A histidine at the end of a helix, beside a loop rich in glycine and serine, is the landmark of this site. What should a binder place against it, and against the surfaces around it? The target is a peptidase, and the binder is a small protein of 63 residues.

Target sequence: MNTEHKYFTLEELTKSETALSYSIDNTPPERFVPNLHRLMDYLDLIREAYGKPIRVSSGYRCPHLNALVGGSSSSQHKQGLAADLIVPDMELLMAVIRKLGGFDQLIDERPKGRGRWVHVSIAPEGGKPRGKVMRYDGRHYVIIG

Starting binder sequence: MDYDSLSPEQKARFLRIMREVLEVEFGLPPAALAKVAAMSDEDLERINRGGEVFEAAQKRFEQ

Predicted structure:
């Protein structure tokens, strides 16, 4: 397991202002820490290809946090397999990740009144990435690739 | 169930069920529940639309 990453840290992937505000402990269980290291390896590739700083707005979510923020029951954030990314040029970030490949899900998230971000996930260890590209418009997920 | 087609009274009942689901099914700690209680019904619905809490509330609402 690679534990050294160039651009991202475990703290950054587990930090949550929402969890702090609601007094929720968002420490990942030990079984998911390897997933977060694999995720950070992938995020490093994205960062190299994008060429500019990338903000992680959400990484690991414990079950309480996931419920509180409206996550799905099957959310890959709950296993440390997903990150929400924010940059000034979201269209460029989407294009970079699509060209890079290797992701499980890539979602252009556009919920009404909630800002905009890119959700990217990796497959579980030993699993085959699905390569699904979608957009969320505040009501529906639409396949776009 | 289509939430947007519900009457105002049905929406109010649905949102009450969502708050009960967060307390009972998901077992949020008291400090978190206090903050949820202060959240508007509009924000609660908007944040949770399509999420596991909304889905659980839908099952209870339809029973």
């Amino acid at each position: 397991m690679n534990t050294e990453h160039k651009y991202f840290t475990l703290e950054e992937l587990t930090k949550s202002e929402t969890a702090l505000s609601y007094s929720i402990d968002n420490t990942p269980p030990e079984r998911f820490v390897p997933n977060l290291h694999r995720l950070m390896d992938y995020l490093d590739l994205i960062r190299e290809a994008y060429g500019k700083p990338i903000r992680v707005s959400s990484g690991y979510r414990c079950p309480h946090l996931n419920a509180l923020v409206g996550g799905s029951s099957s959310s890959q954030h709950k296993q440390g397999l997903a990150a929400d990314l924010i940059v000034p040029d979201m269209e460029l970030l989407m294009a970079v990740i699509r060209k890079l490949g290797g992701f499980d899900q890539l979602i252009d998230e556009r919920p009404k009144g909630r800002g905009r971000w890119v959700h990217v996930s990796i497959a579980p260890e030993g699993g085959k990435p699905r390569g699904k590209v979608m957009r969320y418009d505040g009501r529906h997920y639409v396949i776009i690739g | 169930m289509d939430y947007d087609s519900l009457s105002p009274e049905q929406k109010a009942r649905f949102l009450r069920i969502m708050r009960e689901v967060l307390e009972v099914e998901f077992g949020l700690p008291p400090a978190a529940l206090a903050k949820v209680a202060a959240m508007s019904d509009e924000d609660l619905e908007r944040i949770n639309r399509g999420g596991e809490v909304f889905e659980a509330a839908q099952k209870r609402f339809e029973q």

The histidine is the target's His64. In the starting design, the backbones of the binder's Phe26 and Gly27 hydrogen-bond to it, and Leu28 lies against it. On one side, the target offers Tyr22; on the other, a glycine-serine loop and the basic residues Lys78, Lys112, Arg114 and Arg139. The binder's Glu52 reaches Asn66 and Lys78, and its Asp4 forms a salt bridge with Arg139.

All structures here are computed, and whether a mutation helps or harms binding is likewise a computer's prediction that no experiment has checked. Each design is compared with the baseline, the best design so far.

Design 1: M39F

Met39 sits in a binder loop and makes only light contact with the target's Tyr22. What happens when an aromatic ring replaces this flexible side chain?

Prediction: M39F is predicted to weaken binding, so the baseline stays. Phe39 does rest more fully against Tyr22, and the binder's Glu52 gains contact with Ala67. The contacts therefore don't explain the loss.

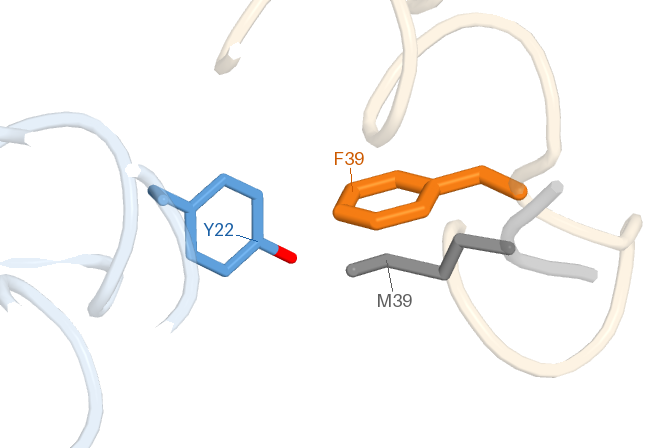
Close-up of M39F beside the target's Tyr22, with the old side chain gray, the new one orange and target residues blue. Here and below, any dashes link polar atoms that lie close in one sampled model; the description keeps to bonds found in a majority of the models.

Design 2: L22E + I47V

Leu22, on the binder's first helix, lightly touches the target's Ala67. Ile47, on the third, packs against Val69. Can the first position take a charge while the second is trimmed slightly?

Prediction: the pair is predicted to be highly deleterious, and the baseline is unchanged. The model finds no reliable placement for this binder, so new contacts can't be read. A likely factor is the charge of Glu22 near nonpolar Ala67, but the two mutations can't be separated.

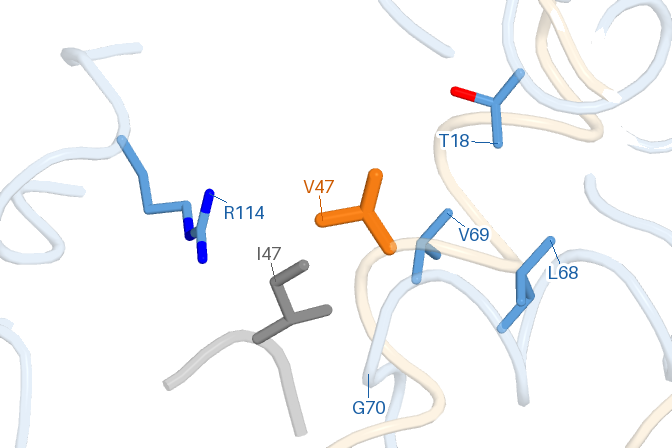
Close-up of I47V, laid onto the earlier design's pose, with the target's Leu68, Val69 and Arg114 among the residues drawn.

Design 3: V36W + E52T

Val36, on the binder's second helix, brushes the target's Tyr22 and Leu68. Glu52, on the fourth, hydrogen-bonds to Asn66, pairs with Lys78 and lies against Ser72 and Ser73; its backbone also bonds with that of Gly71. What if the first grows and the second loses its charge?

Prediction: binding is predicted to weaken greatly, and the baseline stands. No dependable pose emerges. Threonine is neutral and can't form a salt bridge with Lys78, which may contribute, though Trp36 may matter as much.

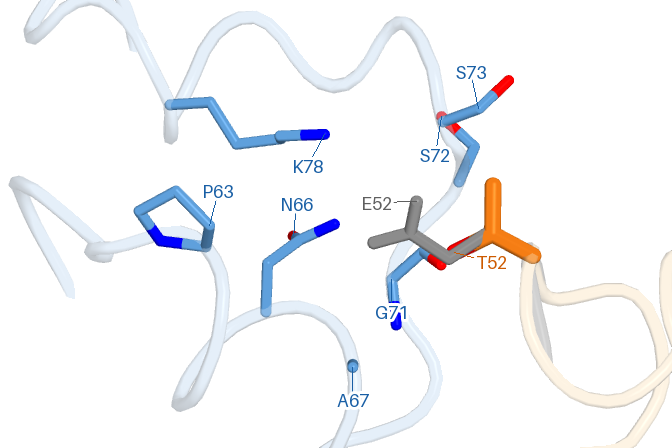
Close-up of E52T, laid onto the earlier design's pose, near the target's Asn66, Gly71 and Lys78.

Design 4: L22I

Leu22 returns, alone this time, with its light touch on the target's Ala67. Does it matter if the side chain keeps its size and greasy character but changes shape?

Prediction: the mutation is predicted to be damaging, though not drastically, and the baseline remains. Ile22 keeps no steady contact with the target, while Glu52 gains one with Ala67. Shape probably matters here, since size and polarity barely change.

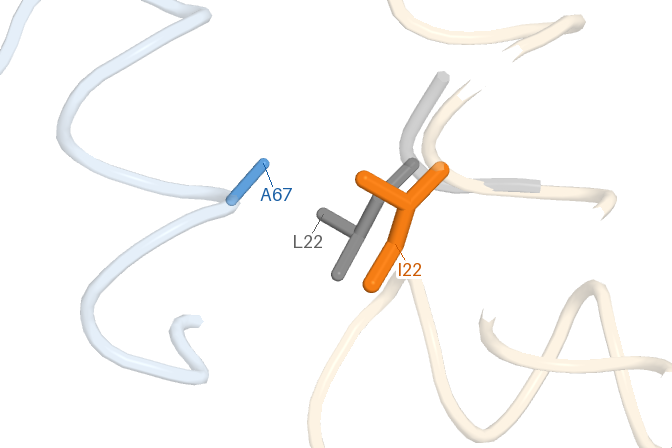
Close-up of L22I near the target's Ala67.

Design 5: L28D

Leu28 lies in the binder loop after the first helix and packs against the target's His64. Could a small, negatively charged side chain serve in its place?

Prediction: L28D is predicted to be strongly deleterious; the baseline carries on. The model has no trustworthy pose to show. The probable reason is that aspartate gives up leucine's nonpolar surface and brings a charge to a spot that was filled by packing.

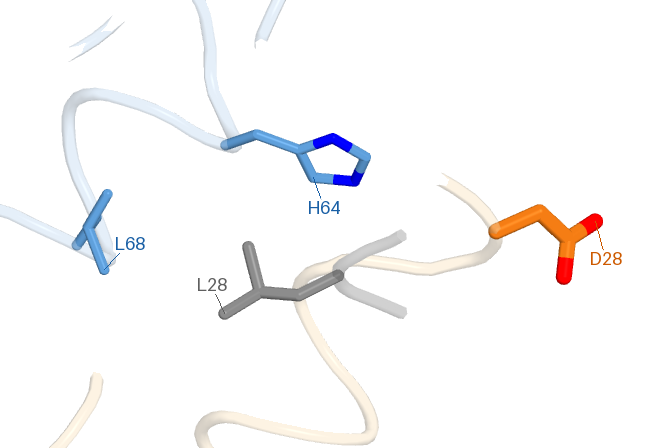
Close-up of L28D, laid onto the earlier design's pose, with the target's His64 and Leu68.

Design 6: R46K

Arg46, on the binder's third helix, packs against the target's Arg114. If the positive charge is kept but the side chain is slimmer, is that enough?

Prediction: it is predicted to weaken binding by a large margin, and the baseline holds. Lys46 only grazes Arg114. Elsewhere, Asp4 loses its salt bridge with Arg139, and Glu52 trades contact with Ser72 for contact with Ala67. Arginine's larger surface may be what counts, as charge alone doesn't preserve the prediction.

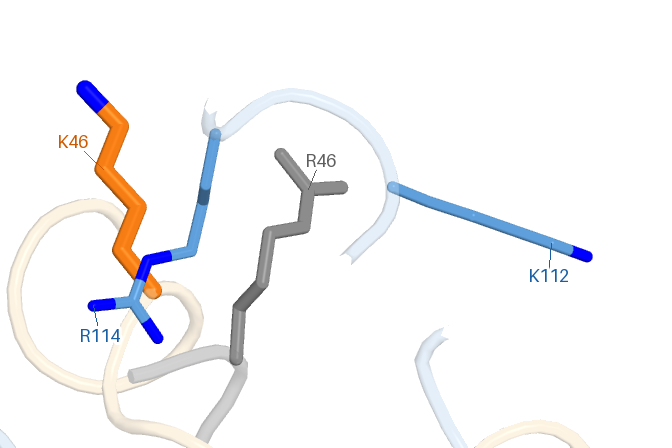
Close-up of R46K with the target's Lys112 and Arg114.

Design 7: F26V + E52L

Phe26, in the loop after the first helix, packs on the target's Ala67 while its backbone bonds to His64. Glu52 holds Asn66 and Lys78, as before. What if the first shrinks and the second turns nonpolar?

Prediction: together these mutations are predicted to be damaging, and the baseline stays in place. Val26 still meets Ala67 but loses the backbone bond to His64. Leu52 touches Ala67 and Ser73 and keeps its backbone bond with Gly71, but not its links to Asn66 and Lys78. Asp4 switches partner from Arg139 to Lys112. Losing the charge at position 52 is a plausible cause, but not an isolated one.

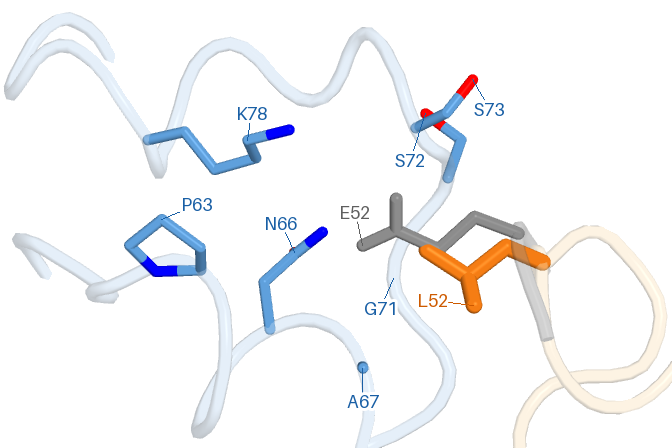
Close-up of E52L with the target's Asn66, Ala67, Gly71 and Lys78 among the residues drawn.

Design 8: F26L + N48T

Phe26 is tested again, with the same contacts to Ala67 and His64. Its partner, Asn48, is in the loop after the third helix and lightly touches the target's Ala67 and Gly70. What do a smaller nonpolar residue and a threonine do together?

Prediction: the pair is predicted to strengthen binding and becomes the new baseline. Leu26 keeps the backbone bond to His64 but not the packing on Ala67, which Glu52 now touches while leaving Ser72. Thr48 touches what Asn48 did, and Ile47 gains a backbone bond with Gly70. That bond may help, but credit can't be divided between the mutations.

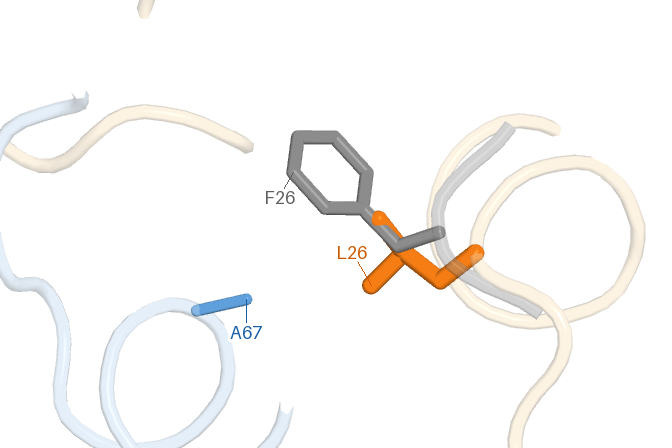
Close-up of F26L near the target's Ala67.

Design 9: R46L

In the new baseline, Arg46 forms a backbone hydrogen bond to the target's Arg114. Can an uncharged, nonpolar side chain stand in here?

Prediction: R46L is predicted to be severely damaging, so the baseline is kept. Leu46 barely meets Arg114, and the backbone bond is gone. Leucine is also smaller than arginine and lacks its polar group, which probably suits this exposed, polar area poorly.

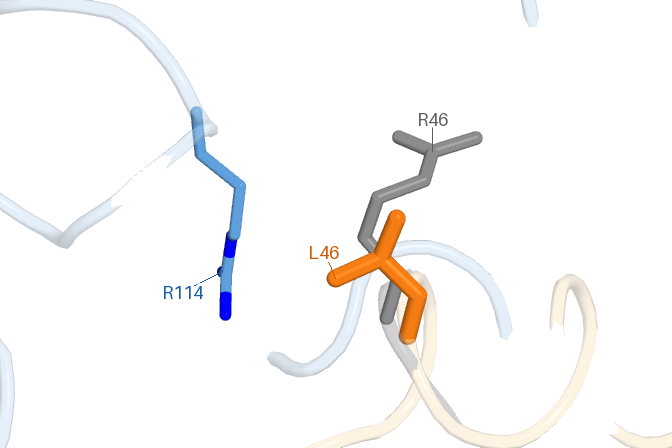
Close-up of R46L beside the target's Arg114.

Design 10: G27Y + R49W

Gly27 offers the target's His64 a backbone hydrogen bond. Arg49, in the loop before the fourth helix, lightly touches Gly70 and Arg114. Is there room for two large aromatic side chains?

Prediction: the combination is predicted to be highly deleterious, leaving the baseline as it was. No confident arrangement comes out of the model. Bulk is a reasonable suspect, particularly where glycine had no side chain, but neither mutation is tested alone.

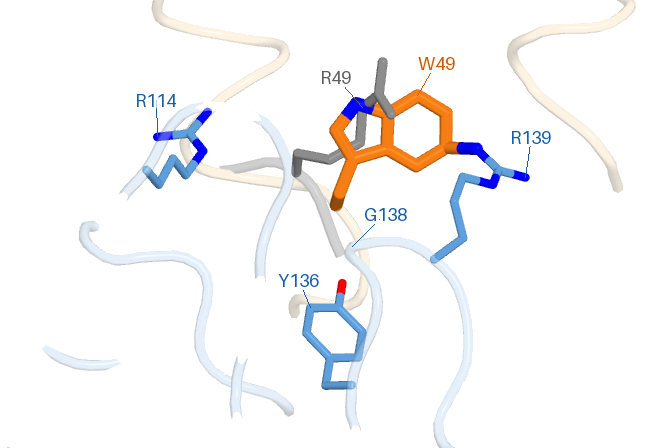
Close-up of R49W with the target's Arg114, Tyr136, Gly138 and Arg139.

Design 11: M39I + E52D

Met39 still lightly touches the target's Tyr22. Glu52 bonds to Asn66 and Lys78, and now packs on Ala67 and Ser73. Will a shorter acid do the same work, alongside a branched residue at position 39?

Prediction: binding is predicted to weaken greatly, and the baseline persists. The pose is too uncertain to interpret. Aspartate keeps the negative charge but is shorter, so reach may be the problem; Ile39 could also contribute.

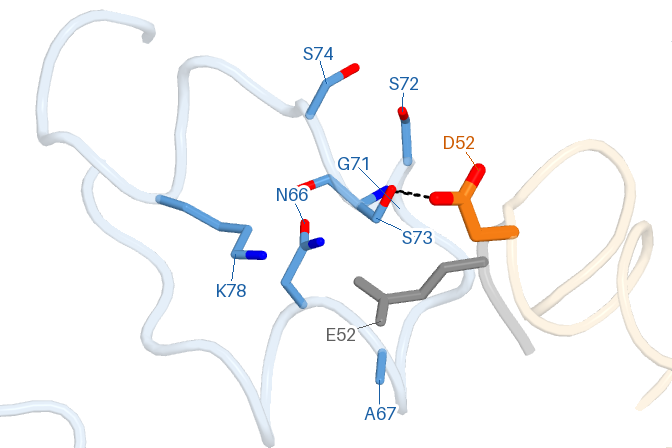
Close-up of E52D near the target's Asn66, Gly71 and Lys78.

Design 12: T48F

Thr48, introduced in design 8, only skims the target's Ala67 and Gly70. What would a large aromatic side chain do from the same loop?

Prediction: T48F is predicted to be beneficial, and this design becomes the baseline. Phe48 packs on Leu68. Around it, Pro29 meets Ile24, Met39 packs on Tyr22 and Arg46 reaches Gly113, although Ala32 leaves Ile24, Val53 leaves Ala67 and Ile47 loses its bond with Gly70. The likely gain is nonpolar surface set against nonpolar Leu68.

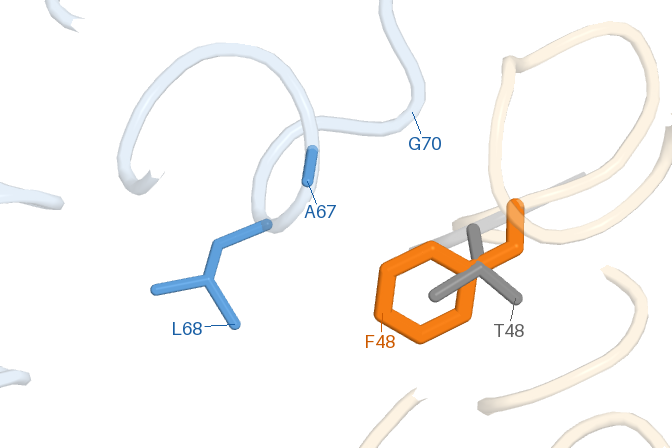
Close-up of T48F with the target's Ala67, Leu68 and Gly70.

Design 13: I47W

Ile47, next door, forms a backbone hydrogen bond to the target's Arg114. If a larger residue suits position 48, does one suit position 47?

Prediction: no; the mutation is predicted to be severely damaging, and the baseline remains. The model can't place this binder with confidence. Tryptophan is much larger than isoleucine, so crowding is the probable cause.

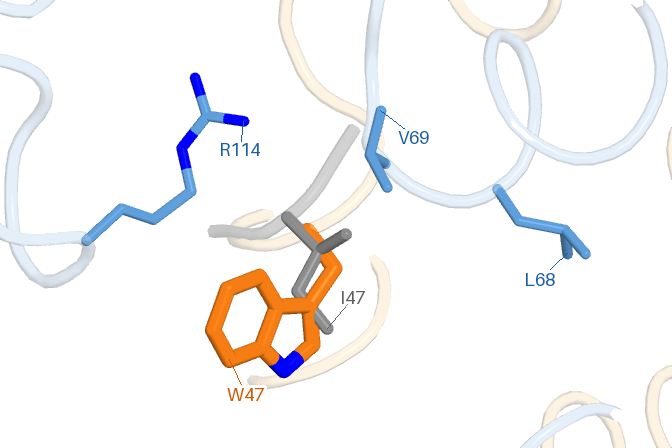
Close-up of I47W, laid onto the earlier design's pose, with the target's Leu68, Val69 and Arg114.

Design 14: R49Q

Arg49 now sits close to the target's Arg139, positive beside positive. What changes if the binder's side chain stays polar but loses its charge?

Prediction: R49Q is predicted to be advantageous and is carried forward as the baseline. The side chain of Gln49 hydrogen-bonds to the backbone of Lys112, and its own backbone bonds to Arg139. It also packs on Pro111, Lys112 and Gly138, while Phe48 gains Gly70 and Val53 regains Ala67. Relief from like-charge repulsion probably helps.

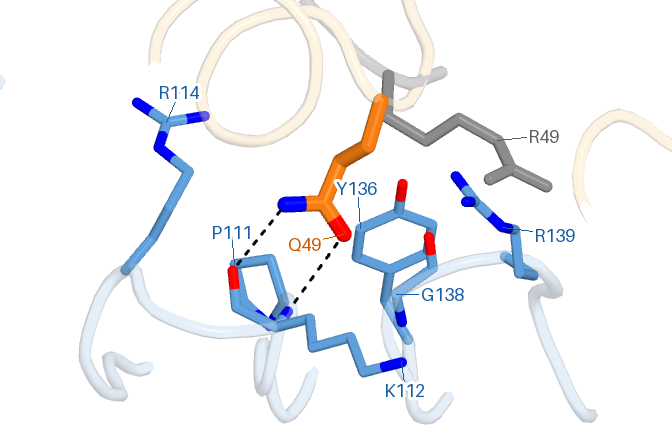
Close-up of R49Q with the target's Pro111, Lys112, Gly138 and Arg139 among the residues drawn.

Design 15: R46W + V53G

Arg46 packs on the target's Gly113 and Arg114, and Val53, on the fourth helix, packs on Ala67. What if one becomes a bulky aromatic and the other loses its side chain?

Prediction: the two are together predicted to be strongly deleterious, and the baseline doesn't move. No reliable pose is available. Glycine can't supply valine's nonpolar contact, and tryptophan lacks arginine's charge; either could be responsible.

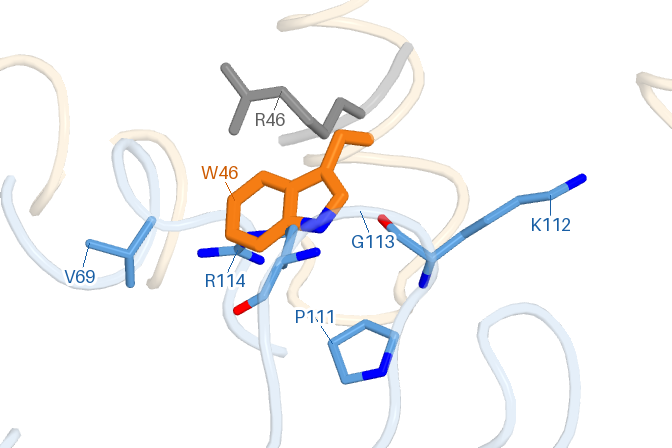
Close-up of R46W, laid onto the earlier design's pose, with the target's Gly113 and Arg114 among the residues drawn.

Design 16: Y3A + K35E

Tyr3, near the start of the binder, lightly touches the target's Arg139. Lys35, on the second helix, packs on Ser21 and Tyr22. Can the binder give up the ring and reverse the charge?

Prediction: this pair is predicted to weaken binding severely, so the baseline is retained. Its pose is unresolved. Alanine removes most of Tyr3's surface, and glutamate replaces a longer, oppositely charged side chain, but the contacts can't say which matters more.

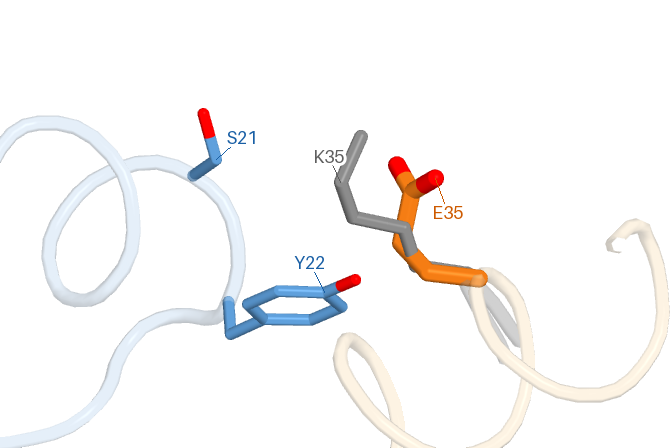
Close-up of K35E near the target's Ser21 and Tyr22.

The best design

The best design overall is the one from design 14, carrying F26L, N48F (reached through threonine) and R49Q. It is predicted to bind far more strongly than the start.

Final binder sequence: MDYDSLSPEQKARFLRIMREVLEVELGLPPAALAKVAAMSDEDLERIFQGGEVFEAAQKRFEQ

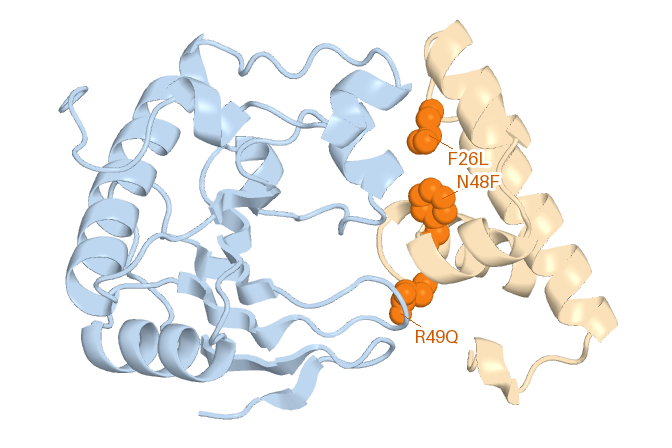
The whole final complex, target pale blue and binder pale orange, with side chains that differ from the start as orange spheres.

What this target wants from a binder

Around His64, the predictions favor a nonpolar side chain at binder position 28, where aspartate fares badly, and backbone bonds from positions 26 and 27. Leucine at 26 belongs to a favorable pair, and glycine at 27 is the safer choice, though tyrosine there was tried only in company.

Against Leu68 and Gly70, they favor an aromatic residue at 48. That doesn't extend to 47, where isoleucine is preferred to tryptophan. Leucine at 22 is preferred to isoleucine, despite its light contact.

Near the basic residues, they favor arginine at 46: lysine and leucine each do much worse alone. At 49, neutral, polar glutamine is preferred to arginine beside Arg139. Glutamate at 52 suits Asn66 and Lys78; threonine, leucine and aspartate all appear in weaker designs, but always with a second mutation.

By Tyr22, methionine at 39 is preferred to phenylalanine, for reasons the contacts don't show. Keeping lysine at 35 is prudent rather than proven. Above all, the predictions advise against adding bulk or charge where a modest nonpolar side chain already fits.